# Nanobody variants against a MaoC-like dehydratase domain protein

Target, the N-terminal of MaoC-like dehydratase domain-containing protein from Bacillaceae: MNFKQWEEATTLPVLITVTEELVNAYYEAASISTKASQHVPPALPMIFYQYINVPWFHEQSFIHKDQVFHYEHPISIGDTLQCTVSLISVERRRQFLVLYQELIGRNEHKHIVFSSKSTLLKEAE

Starting nanobody: QLQLVESGGGLVQAGGSMRLSCAASRNILLFDMGWHRQAPGKQRELVAKISGASAYYADSVKGRFTISRDNTKNTVYLQMNSLKVEDTAVYYCAAYLFFSNAYYWGQGTQVTVSS

A model of the two together, with the target as the first chain:
Amino acid sequence: MNFKQWEEATTLPVLITVTEELVNAYYEAASISTKASQHVPPALPMIFYQYINVPWFHEQSFIHKDQVFHYEHPISIGDTLQCTVSLISVERRRQFLVLYQELIGRNEHKHIVFSSKSTLLKEAE
Amino acid sequence: QLQLVESGGGLVQAGGSMRLSCAASRNILLFDMGWHRQAPGKQRELVAKISGASAYYADSVKGRFTISRDNTKNTVYLQMNSLKVEDTAVYYCAAYLFFSNAYYWGQGTQVTVSS
């Protein structure tokens, strides 16, 4: 795939409601005790990718190299977030392509609640 | 740790249909789920993948195979229609958890299509 064509692209927004069921699914997948199910884990937004159609992402295998979260506000159970994914830039480094990808969640007033920045690696063709 | 167990394979005549199942040992809501196959003497290849609600298919199976998931049963299905002799392979269920770079594989189920 030519990832460069997707550079600076942003997905259509998807509304995601943070339910107790969703938080419990995160803990189960990460093999963490369900006794912490009332706390929203800091990395919860990573599962939001399962609800967002990201054309350049889901058809490909990537190595997840790095992850940075920034929160303007904490996420609580019951929150509904409008989420988008953007491909910020694509760089070639030797035999790899490096993708800088950002997931943003906004509240009902369109204020940013969190941003999640991923660095992804793909072997260059 | 996620365990995957395939079932539903066997012998079928060309033009026939078969449905494979993959039972997961725990919640699969967060996983990209897929079916791969390996014919004798060939490399393992992706057949179908389901990521959230979106499905992706190899060109060789488009229009004939359908992947689906039932998260309430932690089960993934591969409906195979209009089977060809070329579809003969061991079919493997796979699960991928993006945020941990973790891949999980089943032991496989044999599908044999006779002419």

The site comprised a largely nonpolar helical surface on the target (Ala25, Tyr26, Ala29, Ala30, Met46, Ile47), a helix end at Tyr49, Gln50 and Tyr51, and the following loop, which carried Phe57 and His58. All structures and outcomes described here were computed, and none was measured. Numbering is sequential along each chain and follows no antibody scheme. Below, residues belong to the binder unless assigned to the target.

## CDR1 and CDR3 at the helices and target His64

Adding Arg26Tyr to the starting design was predicted to leave binding about the same. Arg26, in CDR1, had hydrogen-bonded to target Ser31, whereas tyrosine only grazed target Glu28 and Ala29. That bond apparently contributed little, and the mutation was not kept.

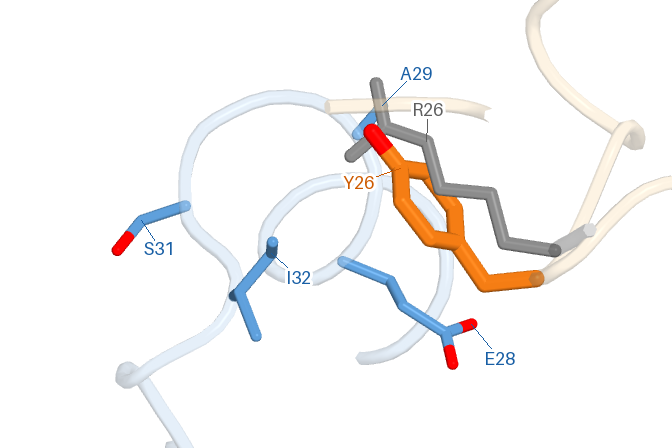
Arg26Tyr, with the old side chain gray, the new one orange, and target Glu28, Ala29, Ser31 and Ile32 blue. The close-ups each come from a single predicted structure, whose polar contacts are dashed; some don't hold up in repeat predictions, and the text doesn't count them.

Bearing Asn101Trp in CDR3, the nanobody bound with essentially unchanged predicted strength. Asparagine had packed against target His64 and hydrogen-bonded to its backbone. Tryptophan also bonded to that histidine and reached target Met46, Phe57 and Leu120, but Ser51 lost its hold on target His58. Gains and losses may have cancelled, and Asn101 stayed.

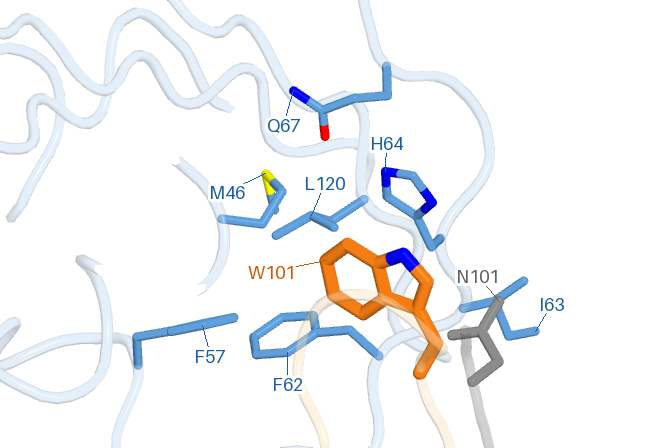
Asn101Trp among target Met46, Phe57, His64 and Leu120.

Phe98Asn impaired modelled binding. Phe98, in CDR3, had nestled among target Met46, Tyr49, Phe57, His64 and Leu120, and the mutant could not be placed reliably. A small polar amide probably suited this mostly hydrophobic patch poorly.

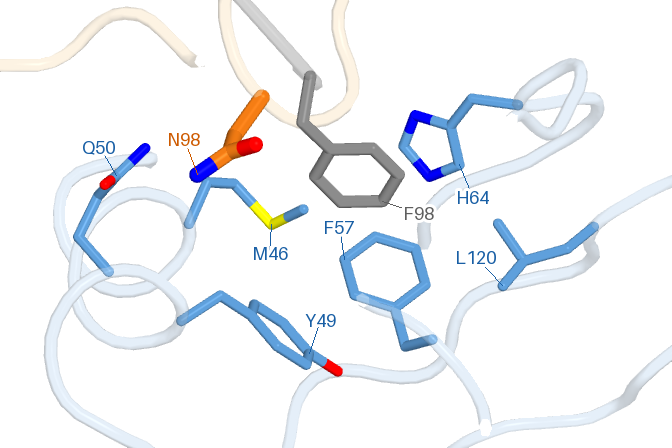
Phe98Asn with target Met46, Tyr49, Phe57, His64 and Leu120.

## CDR2 and CDR3 near target Gln50, Ala29 and His58

With Ala53Asp in CDR2, predicted binding deteriorated relative to the starting design. Alanine had lightly touched target Gln50, and the mutant gave no dependable complex. A charge may have been hard to accommodate here, although the contacts did not establish a cause.

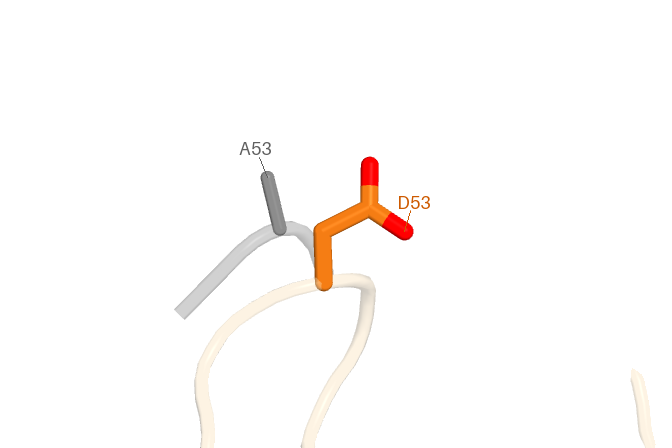
Ala53Asp, with no target residue near enough to draw.

The computed affinity of the Leu97Phe mutant decreased. Leu97, in CDR3, had only brushed target Ala29, and the mutant's binding geometry was uncertain. So slight a contact did not explain the loss, though the larger ring may have disturbed the loop.

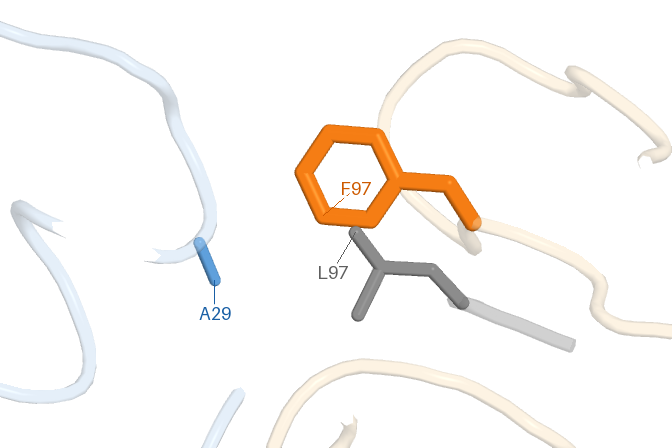
Leu97Phe beside target Ala29.

Adding Gly52Asn to CDR2 was predicted to make binding far tighter. Glycine had offered only a backbone hydrogen bond to target Gln50. Asn52 and its neighbour Ala53 both bonded backbone to backbone with that residue and packed against target Tyr51. This closer fit to the helix end probably outweighed lost CDR1 packing and the lost bond from Ser51 to target His58. The mutant became the best design so far.

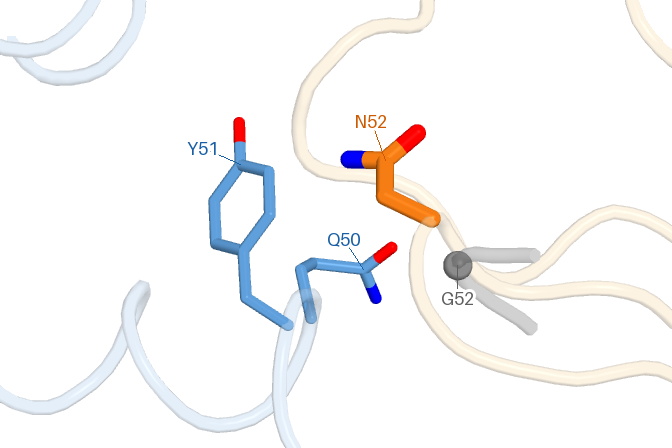
Gly52Asn beside target Gln50 and Tyr51.

Bearing Lys49Trp in CDR2, this new design was expected to bind less strongly. Lysine had hydrogen-bonded to the backbone of target Phe57 and lain against target His58. Tryptophan packed against target His58 and Gln60 without that bond, suggesting that added surface could not replace a flexible donor. Lys49 was retained.

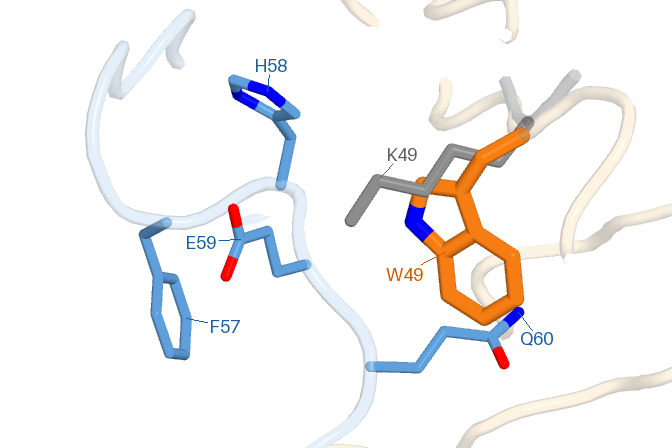
Lys49Trp with target Phe57, His58, Glu59 and Gln60.

## The CDR loops around target Tyr26 and Gln50

Together, Leu30Phe and Asp32Glu in CDR1 and Asn101Phe in CDR3 greatly impaired predicted binding. Phe30 kept leucine's packing against target Ala25, Tyr26 and Ile47 and reached target Leu22 and Tyr51, but lost the backbone bond to target Gln50. The longer Glu32 also lost aspartate's bond to that glutamine. Phe101 touched target His64 without bonding to its backbone. The missing hydrogen bonds were a plausible cause, but no mutation was isolated.

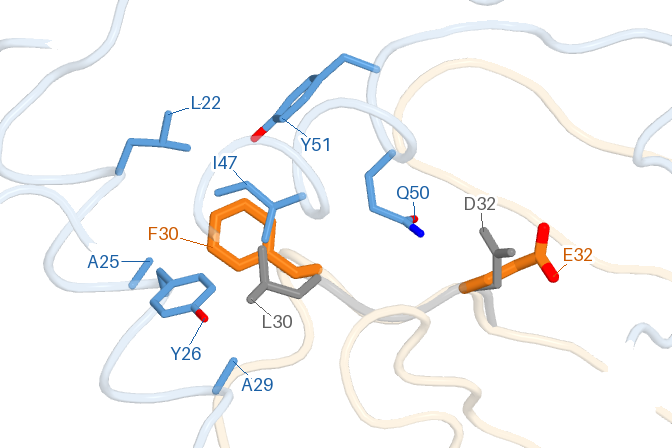
Leu30Phe and Asp32Glu with target Leu22, Ala25, Tyr26, Ile47, Gln50 and Tyr51.

With Leu30Trp, Asn52Asp and Tyr56Thr, modelled binding deteriorated sharply against the best design so far. No trustworthy arrangement emerged. The original residues had engaged the target's helical surface, its Gln50 and Tyr51, and its His58 and Glu59, respectively. Excess bulk, a new charge or the loss of an aromatic ring could each have contributed.

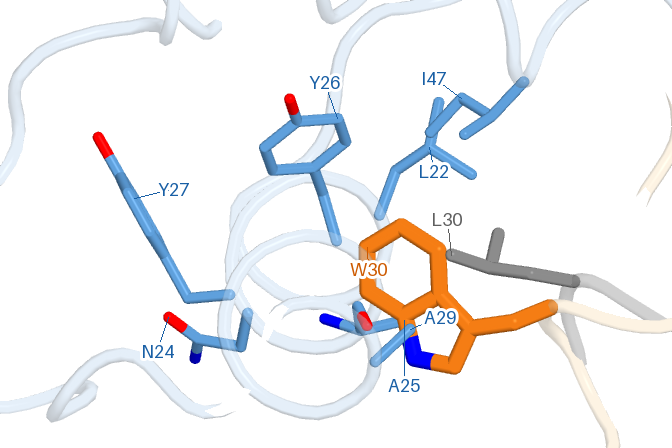
Leu30Trp laid onto the earlier design's pose, with target Leu22, Ala25, Tyr26, Ala29 and Ile47.

The predicted affinity of the Ala53Asn mutant decreased. Asparagine preserved the backbone bond to target Gln50 and the packing against target Tyr51, but lost alanine's contact with target Ile52. Taken with Ala53Asp, this suggested a preference for a small nonpolar side chain.

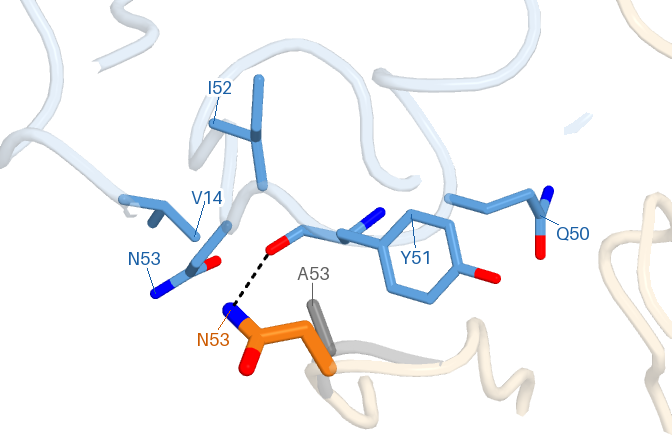
Ala53Asn with target Val14, Gln50, Tyr51, Ile52 and Asn53.

Adding Arg26His, Phe31Gly and Tyr103Leu was predicted to make binding far weaker. The original residues had made only glancing contacts, and neither His26 nor Leu103 held a steady one. Elsewhere, Leu30 lost its backbone bond to target Gln50, and Lys49 and Ser54 lost packing against the target loop. Gly31 still grazed target Gln50, but removing the ring may have loosened CDR1. The combination left the cause unresolved and was set aside.

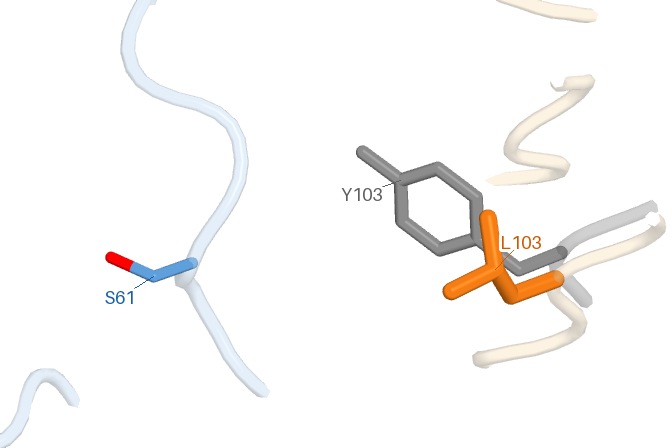
Tyr103Leu near target Ser61.

## The rim near target Glu21 and Ser61

Bearing Asn27Tyr in CDR1, the nanobody bound with much the same computed strength. Asparagine had skimmed target Glu28, whereas tyrosine hydrogen-bonded to target Glu21 and packed against it and target Ala25. These peripheral contacts may have done little more than replace contacts with water, and Asn27 stayed.

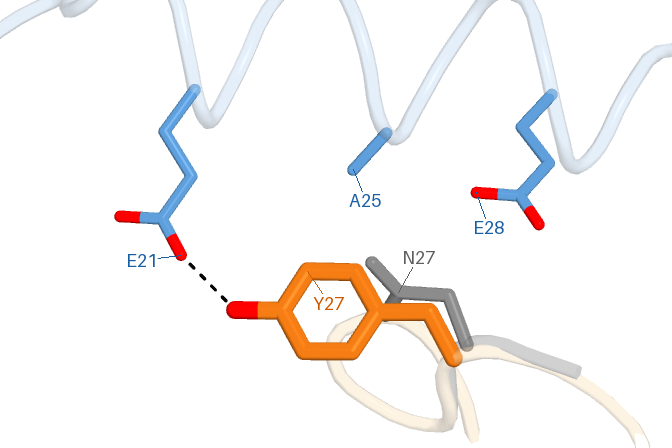
Asn27Tyr with target Glu21, Ala25 and Glu28.

Tyr103Trp in CDR3 made no appreciable difference to predicted binding and was not kept. Tyrosine had scarcely reached target Ser61, and tryptophan made no consistent contact. Asn101 also stopped packing against target His64, apparently at little cost.

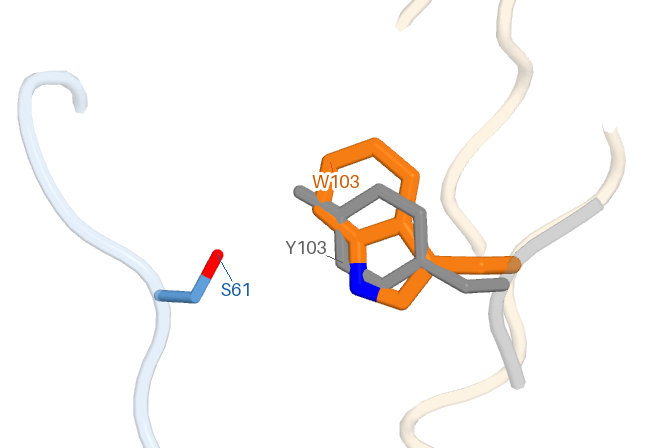
Tyr103Trp near target Ser61.

## The nonpolar surface and the adjoining loop

With Phe98Met, modelled binding held steady against the best design so far. Methionine still packed against target Tyr49 and Phe57, while giving up target Met46, His64 and Leu120. Set beside Phe98Asn, this suggested that hydrophobic character mattered more than the ring. Phe98 remained in place.

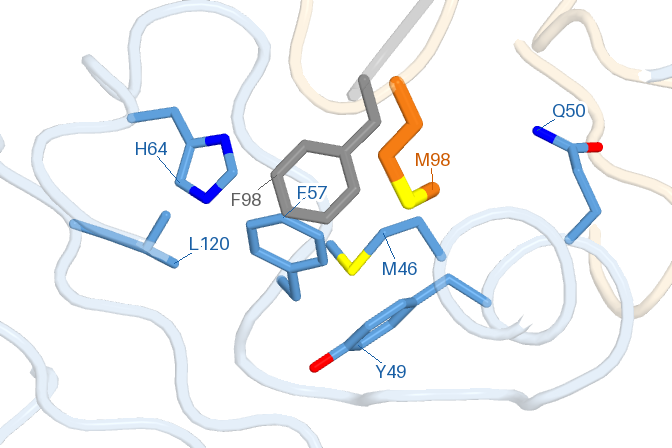
Phe98Met with target Met46, Tyr49, Phe57, His64 and Leu120.

The predicted affinity of the Ser100Leu mutant increased. Ser100, in CDR3, had made no lasting contact, whereas leucine lightly touched target Ala29 and Ala30. Covering their methyl groups may have helped, although such faint contacts were an incomplete explanation. The mutation was carried forward with Gly52Asn.

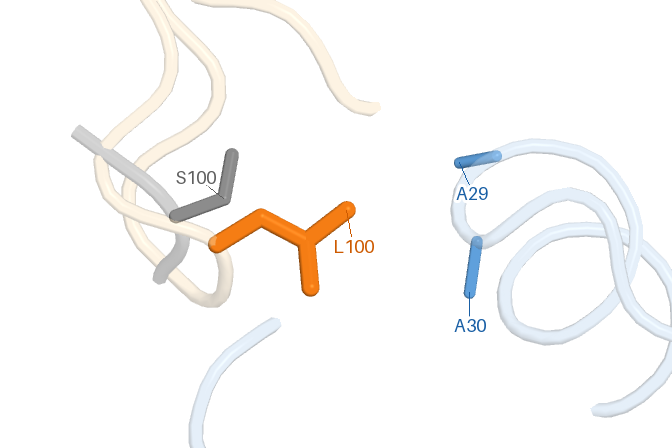
Ser100Leu beside target Ala29 and Ala30.

Arg26Gln, Leu29Ile and Tyr56Asp together severely impaired computed binding. Gln26 lacked the bond that arginine now made to the backbone of target Ala29. Ile29 packed against target Leu22 and Ala25, where leucine's contacts had been marginal, and Asp56 traded packing against target Glu59 for a bond to target His58. Meanwhile, Asn52 lost hydrogen bonds to target Gln50, and Ser54 lost packing against target Asn53. A carboxylate near target Glu59 may have been unfavorable, but the effects could not be separated.

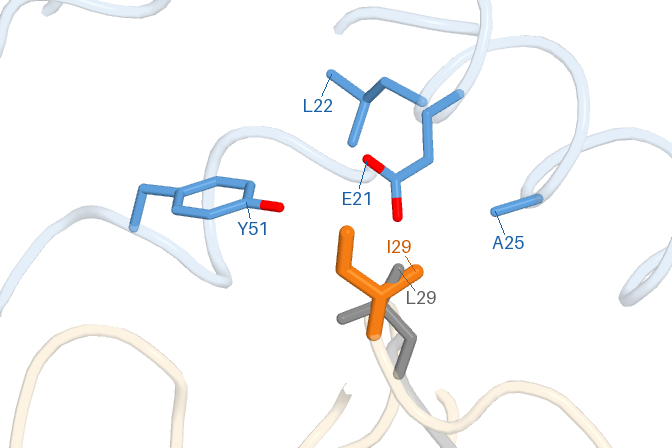
Leu29Ile with target Glu21, Leu22, Ala25 and Tyr51.

Adding Ser51Asn, Phe98Val and Phe99Ile was predicted to make binding tighter. Ser51, in CDR2, had only grazed target Gln50; asparagine packed against it and hydrogen-bonded to the backbone of target Tyr49 and Ile52. Val98 retained only the contact with target Met46. Ile99 kept target Tyr26 and Ala29, exchanging target Met46 and Ile47 for target Ala30. Asn52 lost some bonding to target Gln50, and Tyr56 left target Glu59. The new amide, able to both donate and accept hydrogen bonds, may have offset these losses, though no mutation was tested alone. All three were kept.

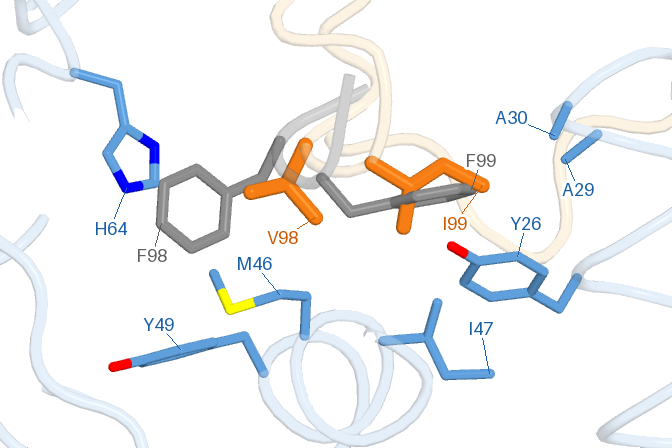
Phe99Ile and Phe98Val with target Tyr26, Ala29, Ala30, Met46, Ile47, Tyr49 and His64.

Bearing Leu30Ile, Asn51Arg and Ser54Leu, that design was expected to bind less strongly. Ile30 still packed against the helices but lost the backbone bond to target Gln50. Arg51 lay against target Gln50 and Phe57 without asparagine's bonds to the target backbone, and Leu54 touched target Asn53 without serine's hydrogen bond. Arg26 and Asn52 also lost bonds to the target backbone. Extra CDR1 packing apparently did not compensate, and the mutations were dropped.

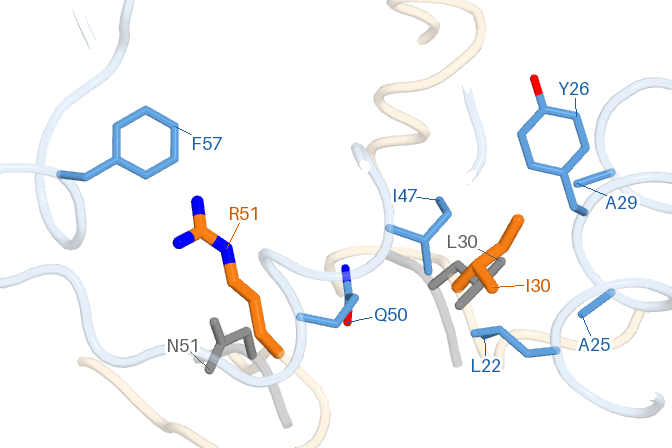
Leu30Ile and Asn51Arg with target Ala25, Tyr26, Ala29, Ile47, Gln50 and Phe57.

## The whole interface

The best design overall carried Ser51Asn, Gly52Asn, Phe98Val, Phe99Ile and Ser100Leu. Its interface was modelled with confidence, and it was predicted to bind far better than the start.

Final nanobody: QLQLVESGGGLVQAGGSMRLSCAASRNILLFDMGWHRQAPGKQRELVAKINNASAYYADSVKGRFTISRDNTKNTVYLQMNSLKVEDTAVYYCAAYLVILNAYYWGQGTQVTVSS

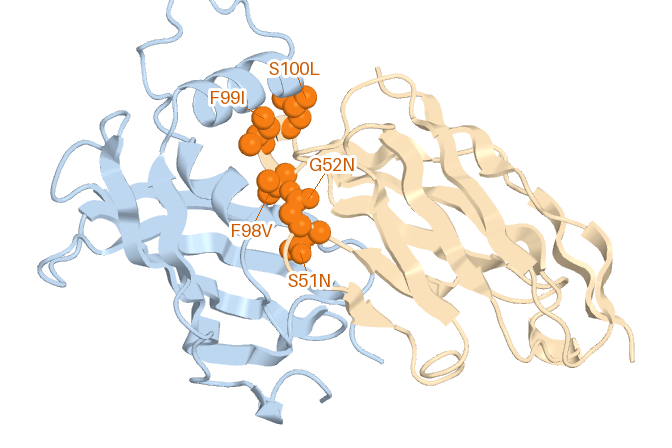
The final complex, with the target pale blue, the binder pale orange and the side chains that differ from the start as orange spheres.

The predictions favored a binder hydrogen-bonded to target Gln50 and the backbone around it. In CDR2, this meant asparagine at position 52, the largest gain from a single mutation, alongside asparagine at 51, a small alanine at 53 and serine at 54. Lys49 and Tyr56 rested against target His58. In CDR1, Asp32 and the backbone of Leu30 also bonded to target Gln50, while the leucine side chain covered the helices. In CDR3, the predictions favored nonpolar side chains at positions 97 to 100, facing target Tyr26, Ala29, Ala30 and Met46, and aliphatic ones sufficed.

The predictions disfavored aspartate or asparagine at 53, asparagine at 98, and large aromatics at 49 or 97. Replacements of Leu30, Phe31, Asp32 or Tyr56 fared poorly, although only in combinations. Larger aromatics at 26, 27, 101 or 103 brought no predicted gain, and added packing generally did not repay the loss of hydrogen bonds near target Gln50.